Designing an antibody Fv against GrlR

How can a binder grip a stretch of beta strands where charged and greasy side chains lie side by side? This site on GrlR, a negative regulator of type III secretion in Enterobacterales, mixes arginines and glutamates with leucines and tyrosines. Covering it strips water from polar groups, a cost that contacts with the binder must repay.

Target sequence: MKNGLYAVNFRSNNQDYGSGIVSVNNDAVNGGDFGFYYQGKFSGNQIKLSVRQFNSNAQSVFGPLNNFHLILSISDEGNNGYLLEGHVAENASFRLQVTAKKVADLTC

Starting design: VH: QVQLVQSGAEVKKPGASVKVSCKASGYTFAKYEMHWVRQAPGQGLEWMGYISERLRNTKYNEKFRGKATMTSDTSASTAYMELSSLRSDDTAVYYCARISLLMRAMDYWGQGTTVTVSS VL: DIVMTQSPSTLSASVGDRVTITCKASQDIGYHLAWYQQKPGKAPKLLISDADDLESGVPSRFSGSGSGTEFTLTISSLQPDDFATYFCQQVLTSSRTFGQGTKLEIK

Co-folded model of the target and the binder:
């Protein structure tokens, strides 16, 4: 995944849509949304993304889950866009798609 | 190129069912979800539902729950929509449409299938 | 469900006119709005995604604007090929609700 600041939109098989923002720097991913923050590092085309609640008023796209990991595979979709898809590491029946669109370069 | 080709027009009597097909080509079928849209004569566009192979789910507009059944055959790159217990107010053009992965808009549409329900 | 309301329902205009069509969402949809053009007997054609991104091959006289709950489609100088019905659609949720349509007719 190229370095940059990305707008992300995500959907699970349980809920419609969520959104957030992430930075990608040398395969390191850091970001969040209104209620959760996410951290991980790509290994090839795969990432194990840690997801942690910081706002107790927020629900994840998986309902009551507030501390979990995502196993996601990435594909390059062109136009500075990527599709990530996979599942919750702790329960593979929870599936998720993420679209990521680069919105800016990172500041040095 | 991306193309969606739908089955031909159908004339049905009330109480019958109809199954409309939508054959996709020019892209990886299982990668994109397929939506169905209804347009009654002289009316606007009405979203009916979708099927997603990647999320392994379907979702229906509540208006069409129990009326429409959406399925797909990945090996044939074909989506299907079946309408049951047809009534005269089911007379419409039915479209399949693919969702853009990045922009989530309906970027490619089938040509439409006219279903006419008359006694 | 998110209700999309277009105005006007019908618009009469002449070749060369500037026209504006509005679309209102019943709740905040950010920039997640698409515009479609439909000619009689044809499937809709995507014109604009993400409120203001023109699709490839769409003439530059078409433009979109807005965010949140209010959006506009503008045609800066109407051409004969532009007389059609236009639909907005929210694309925030999977339910993909459409506006009721605006028919653009020749005056």
């Amino acid at each position: 995944m190229k370095n940059g600041l990305y707008a992300v939109n995500f959907r699970s098989n349980n809920q419609d849509y969520g959104s957030g923002i992430v930075s990608v720097n040398n395969d390191a991913v850091n970001g969040g949304d209104f209620g959760f923050y996410y951290q991980g590092k790509f290994s090839g085309n795969q990432i194990k993304l840690s997801v942690r609640q910081f706002n107790s008023n927020a629900q994840s796209v998986f309902g009551p889950l507030n501390n979990f990991h995502l196993i996601l595979s990435i594909s390059d979709e062109g136009n500075n866009g990527y599709l990530l898809e996979g599942h919750v590491a702790e329960n593979a029946s929870f599936r998720l798609q993420v679209t990521a669109k680069k919105v800016a370069d990172l500041t040095c | 190129q991306v193309q969606l080709v739908q089955s031909g027009a159908e004339v049905k009597k009330p109480g019958a069912s109809v199954k409309v097909s939508c054959k996709a080509s020019g892209y990886t079928f299982a990668k994109y979800e397929m939506h169905w849209v209804r347009q009654a004569p002289g009316q606007g566009l009405e979203w009916m539902g979708y099927i997603s192979e990647r999320l392994r789910n379907t979702k229906y507009n509540e208006k069409f729950r129990g009326k429409a059944t959406m399925t797909s055959d990945t090996s044939a790159s074909t989506a299907y929509m079946e309408l049951s217990s047809l009534r005269s107010d089911d007379t419409a053009v039915y479209y399949c449409a693919r969702i853009s992965l990045l922009m989530r808009a309906m970027d490619y549409w089938g040509q439409g299938t006219t279903v006419t329900v008359s006694s | 469900d998110i209700v999309m309301t277009q105005s006007p329902s019908t618009l009469s205009a002449s070749v060369g006119d500037r026209v504006t069509i509005t679309c209102k969402a019943s709740q905040d949809i950010g920039y997640h709005l698409a515009w479609y053009q439909q000619k009689p007997g044809k499937a809709p054609k995507l014109l604009i995604s993400d409120a203001d991104d023109l699709e490839s091959g769409v003439p530059s006289r078409f433009s979109g604007s807005g965010s949140g709950t209010e959006f506009t489609l503008t045609i800066s100088s109407l051409q004969p090929d532009d007389f059609a019905t236009y639909f907005c659609q929210q694309v925030l949720t999977s339910s993909r609700t459409f506006g009721q349509g605006t028919k653009l007719e020749i005056k």

All structures and outcomes here are computed, not measured, and real binding may differ. Binder residues carry the label VH or VL and are numbered sequentially along each chain, not by an antibody scheme. Each round mutates the current lead, initially the starting design.

Round 1. In CDR-H2, VH Y50 grazes target R11, while VH L55 rests against target S12, N13 and L96. Would VH Y50L/L55F likely compromise the binder's hold?

Prediction: Yes, likely compromising it. The variant cannot be placed reliably on the target, so neither mutation can be singled out. Both are dropped.

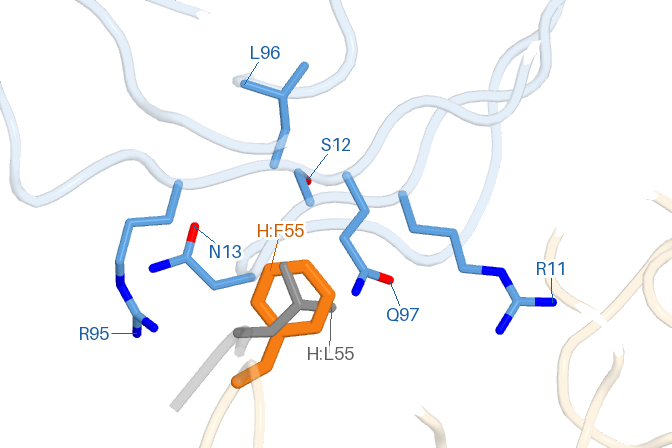
VH L55F, with the old side chain gray, the new one orange, and target residues including S12, N13 and L96 blue. Dashes in these pictures mark polar contacts in a single prediction; the text counts only contacts that most of the models share.

Round 2. In CDR-H3, VH L102 lies against target E77 and G81, and VH M106 makes no lasting contact. After VH L102F/M106L, does the binder bind more or less avidly?

Prediction: More avidly, it seems, and this becomes the current lead. VH F102 keeps the leucine's partners and adds target Y82 and T99, while VH L106 stays off the target. Elsewhere, packing shifts and the VL salt bridges to target K101 disappear. The broader ring plausibly covers the strands better, though the mutations are not tested separately.

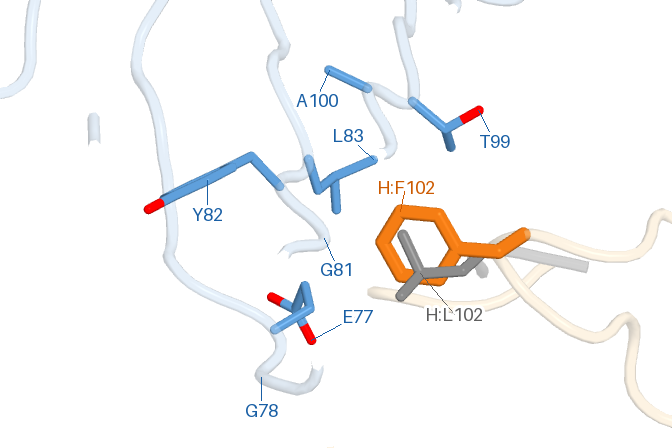
VH L102F beside target E77, G81, Y82 and T99.

Round 3. VH R54 in CDR-H2 forms a salt bridge with target E85 and a backbone hydrogen bond with target R95. Gain, loss or no change from VH R54K?

Prediction: No appreciable change, and the lead stands. Lysine preserves both interactions and also meets target Q97, so the arginine's guanidinium group appears dispensable.

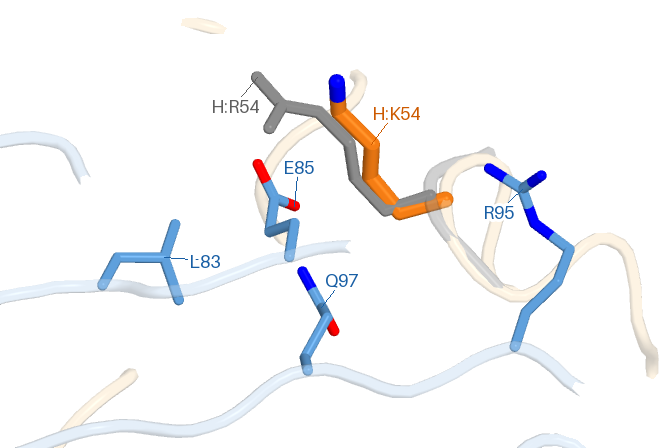
VH R54K beside target E85, R95 and Q97.

Round 4. In CDR-L3, VL V91 and VL L92 brush target Y17, and VL S94 hydrogen-bonds to target D16. If the current lead acquired VL V91L/L92I/S94A, which direction would binding move?

Prediction: Sharply downward, most likely, so the mutations are discarded. Alanine lacks serine's hydroxyl, and altered branching could reshape the loop, but without a dependable structure the cause remains open.

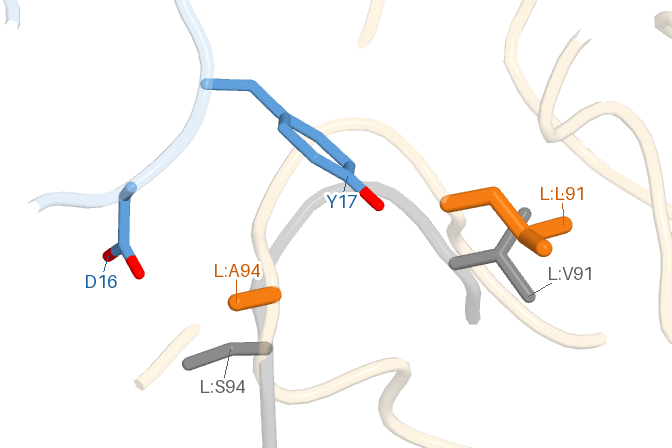
VL V91L/S94A beside target D16 and Y17.

Round 5. VH R104 in CDR-H3 hydrogen-bonds to target N9 and leans on target Y17. Would VH R104H be a gain or a loss for binding?

Prediction: A loss, and arginine stays. Histidine only skims target N9, Y17 and T99, and VH F102 loses touch with target Y82. The shorter side chain probably lacks the necessary reach.

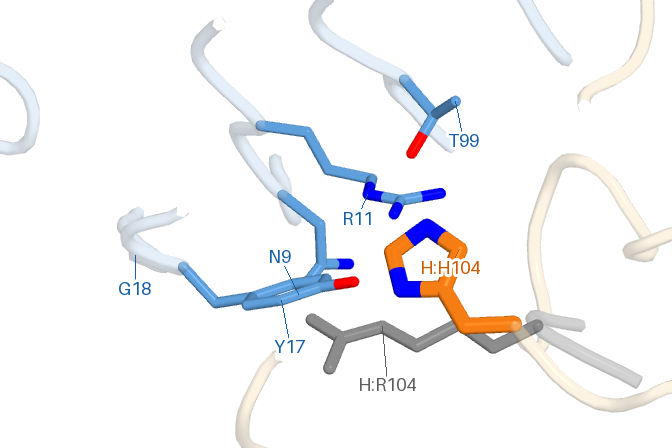
VH R104H beside target N9, Y17 and T99.

Round 6. VH L101 in CDR-H3 sits against target E77, while VH R104 spans target N9 and Y17. Would VH L101F/R104L likely compromise the hold?

Prediction: Yes, it would probably loosen, and the lead is retained. VH F101 takes over the patch of target E77, G81, Y82 and T99, while VH F102 shifts toward target N9 and K101. VH L104 scarcely reaches target N9. Competition between adjacent rings, loss of the long arginine, or both could be responsible.

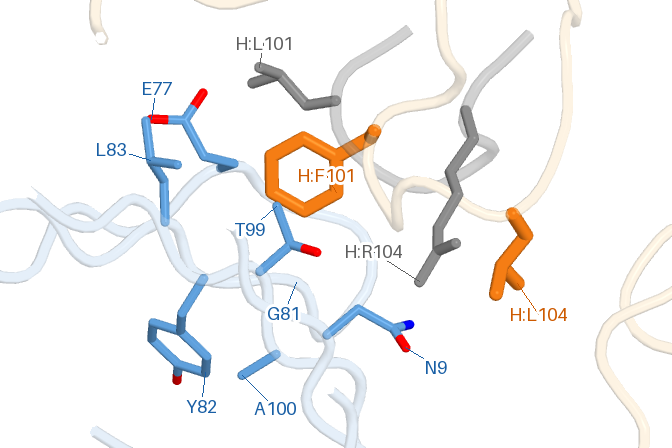
VH L101F/R104L beside target N9, E77, Y82 and T99.

Round 7. VH Y50 now hydrogen-bonds to target R11, VH L55 nestles among target R11, S12, N13, R95 and L96, and VL S94 bonds to target D16. After VH Y50K/L55I with VL S94A, is binding more or less avid?

Prediction: Apparently neither; binding looks unchanged, and nothing is adopted. VH K50 has no stable contact, VH I55 fills much the same niche as leucine, and VL A94 meets target Y17. Unless gains mask losses, neither lost hydrogen bond matters much. This also makes VL S94A an unlikely sole cause of the drop in round 4.

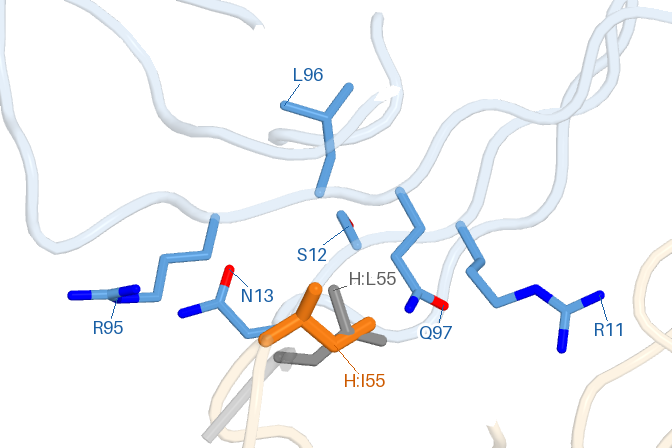
VH L55I among target R11, S12, R95 and L96.

Round 8. VH F102 covers target E77, G81, Y82 and T99. Gain, loss or no change from VH F102R?

Prediction: A large loss, with no trustworthy bound arrangement, so phenylalanine stays. Although arginine could in principle pair with target E77, this patch seems to prefer a nonpolar cover. A nearby glutamate does not necessarily call for a positive partner, since its methylene groups also offer a packing surface.

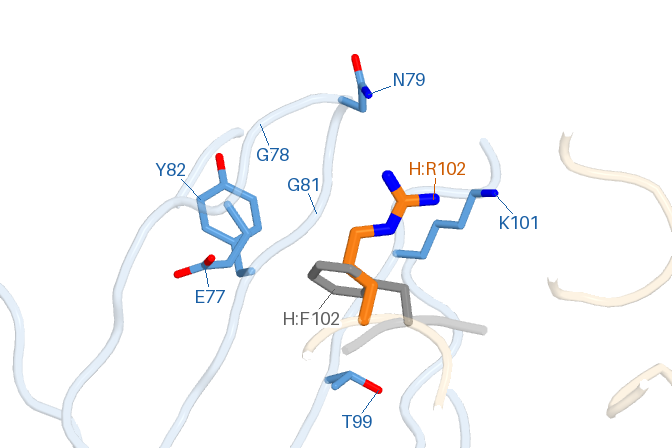
VH F102R beside target E77, G81, Y82 and T99.

Round 9. VH L55 occupies its niche by target N13 and L96, and VL V91 lightly touches target Y17. Were the current lead to acquire VH L55Y with VL V91I, which way would binding move?

Prediction: Steeply downward, most likely, and both are rejected. No clear binding geometry emerges. An aromatic ring may be too bulky at VH 55, consistent with round 1, but VL V91 also changes in round 4 and is an equally plausible suspect.

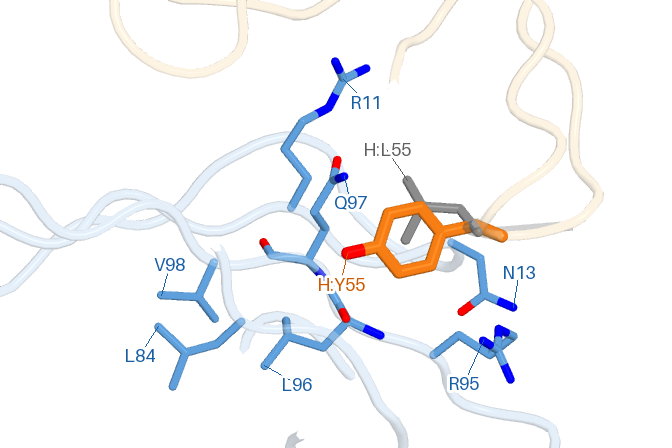
VH L55Y, laid onto the earlier design's pose, among target R11, N13, R95 and L96.

Round 10. VH R54 pairs with target E85, VH K59 in the same CDR pairs with target D16, and VL L92 grazes target Y17. Would VH R54E/K59R with VL L92W be a gain or a loss?

Prediction: Neither one, so the lead holds. VH E54 sits near the like-charged target E85 but forms a salt bridge with target R95, perhaps offsetting the repulsion. VH R59 and VL W92 behave much like their predecessors. With opposite target charges flanking it, VH 54 seems able to carry either sign.

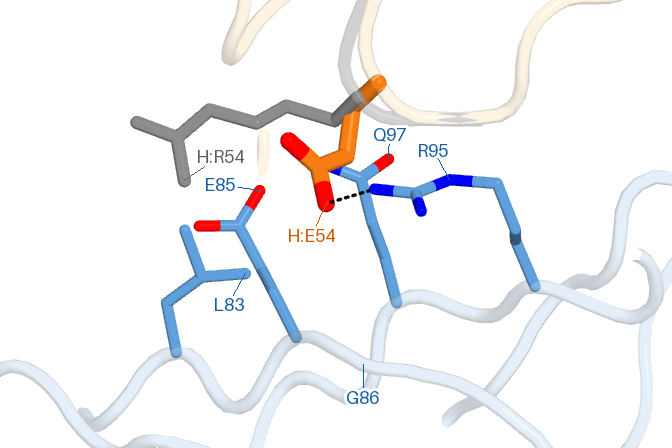
VH R54E beside target E85, R95 and Q97.

Round 11. VH L55 touches target R11 and R95 among others, VH F102 covers the patch around target G81, and VH R104 reaches target N9 and Y17. Would VH L55R/F102K/R104N likely compromise the hold?

Prediction: Yes, probably severely, and none is kept. With no credible complex to inspect, the reasons are conjecture: charges replace nonpolar contacts, one next to target arginines, while asparagine shortens the reach of VH 104.

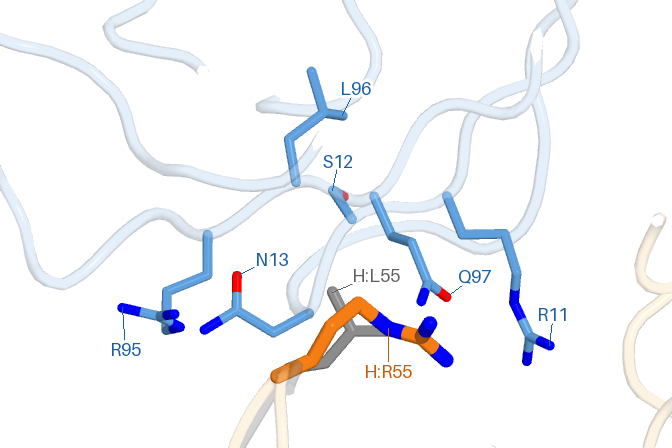
VH L55R, laid onto the earlier design's pose, among target R11, N13, R95 and L96.

Round 12. VH R54 pairs with target E85, VH F102 lies over target G81 and Y82, and its neighbour VH M103 just reaches target K101. After VH R54K/F102R/M103D, does the binder bind more or less avidly?

Prediction: Far less avidly, it seems, and the lead is unchanged. The variant finds no convincing placement. VH F102R could suffice to explain this, given round 8, whereas VH R54K alone looks neutral. The effect of VH M103D is unresolved.

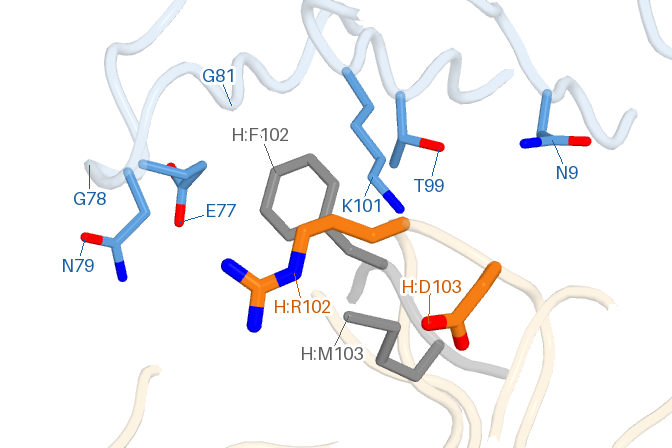
VH F102R/M103D beside target E77, G81, T99 and K101.

Round 13. VH E33 in CDR-H1 lies against target R11 and forms a salt bridge with it. Gain, loss or no change from VH E33W?

Prediction: Gain, and the mutation joins the current lead. Tryptophan gives up the salt bridge but stays against target R11 and adds a hydrogen bond to target Q97. An exposed ion pair often yields little once desolvation is paid for, so the broad indole, with its own hydrogen-bond donor, may be the better partner.

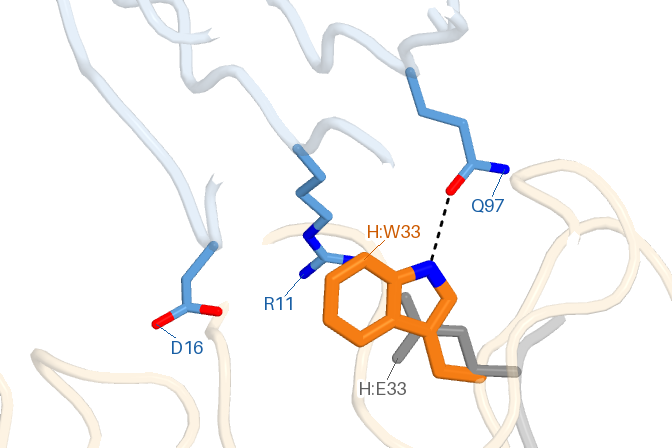
VH E33W beside target R11, D16 and Q97.

Round 14. VH L101 touches target E77 and now makes a backbone hydrogen bond to target R11, while VL T93 in CDR-L3 skims target Y17. If the current lead acquired VH L101F with VL T93I, where would binding go?

Prediction: Far downward, most likely, and neither is retained. The bound structure is too uncertain to interpret. VH L101F is shared with round 6, which raises suspicion, but neither round isolates it.

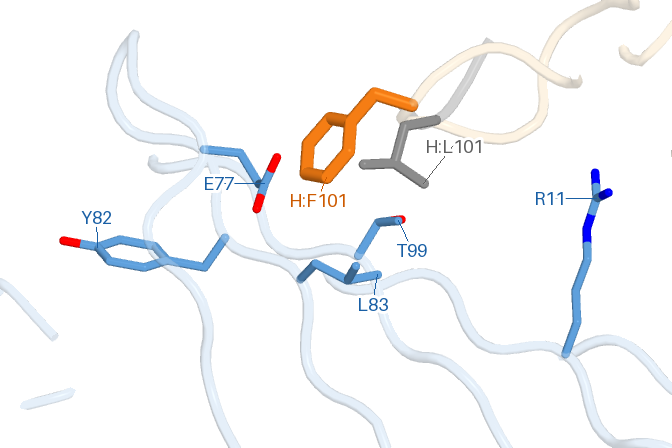
VH L101F beside target R11, E77, Y82 and L83.

Round 15. VH R54 still pairs with target E85. In CDR-H3, VH I99 brushes target R11 and VH M103 has no persistent contact. Would VH R54S/I99L/M103I be a gain or a loss?

Prediction: A gain, and all three enter the current lead. VH S54 hydrogen-bonds to target E85 and Q97 and makes a backbone hydrogen bond with target R95. VH L99 settles against target R11, and VH I103 forms a backbone hydrogen bond with that arginine. A compact polar network and closer enclosure of target R11 may both help, but the credit cannot be divided.

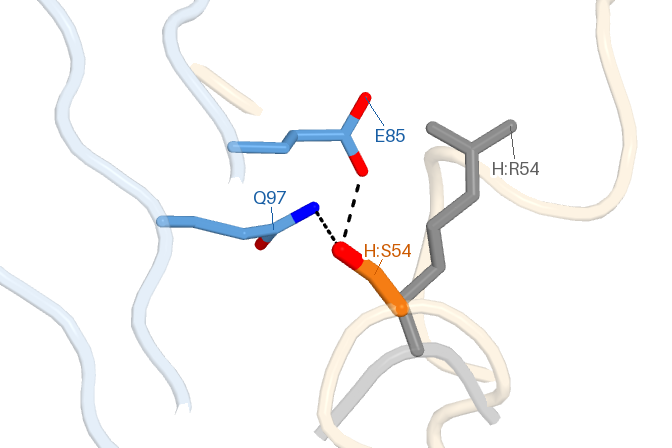
VH R54S beside target E85 and Q97.

Round 16. VH L101 rests on target E77 and L83 and keeps its backbone bond to target R11. Would VH L101F alone likely compromise the hold?

Prediction: Yes, likely by a wide margin, so leucine stays. Phenylalanine keeps the same partners, so the contacts do not explain the drop. Crowding beside VH F102 is one possibility, compatible with rounds 6 and 14.

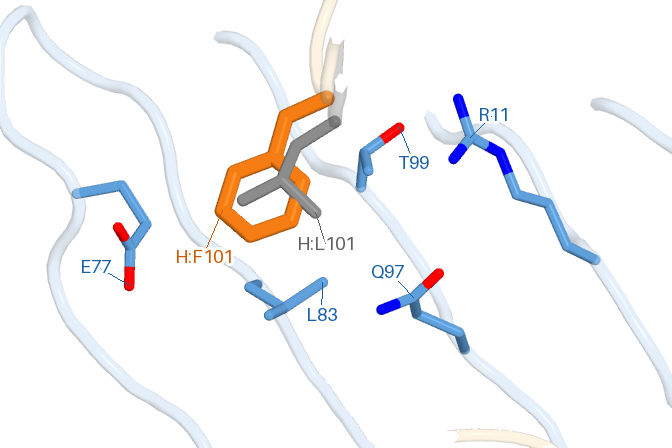
VH L101F beside target R11, E77, L83 and Q97.

The best design overall comes from round 15. It carries VH E33W/R54S/I99L/L102F/M103I/M106L with VL unchanged, and is predicted to bind far better than the start.

Final design: VH: QVQLVQSGAEVKKPGASVKVSCKASGYTFAKYWMHWVRQAPGQGLEWMGYISESLRNTKYNEKFRGKATMTSDTSASTAYMELSSLRSDDTAVYYCARLSLFIRALDYWGQGTTVTVSS VL: DIVMTQSPSTLSASVGDRVTITCKASQDIGYHLAWYQQKPGKAPKLLISDADDLESGVPSRFSGSGSGTEFTLTISSLQPDDFATYFCQQVLTSSRTFGQGTKLEIK

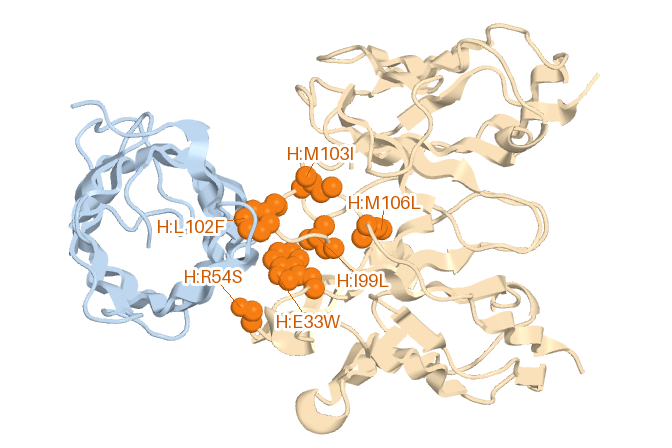
The final complex, with the target pale blue, the binder pale orange and side chains that differ from the start as orange spheres.

The predictions favor an interface carried mainly by VH, with aromatic rings in particular places: tryptophan at VH 33 against target R11 and Q97, and phenylalanine at VH 102 over target E77, G81, Y82 and T99. They favor aliphatic side chains nearby, namely leucine at VH 101 and leucine or isoleucine at VH 55. Target R11 is further enclosed by VH L99 and the CDR-H3 backbone. Among polar positions, VH K31 pairs with target E77, and VH 104 appears to need arginine's reach. VH 54 accepts varied polar side chains, with serine in the best combination.

The predictions argue most clearly against positive charge at VH 102, phenylalanine at VH 101 and shorter side chains at VH 104. Rings or arginine at VH 55 and larger residues at VL 91 also look risky, though that evidence comes only from combined mutations. On this charged surface, modelled binding seems to reward a well-fitting side chain more than a simple opposite charge.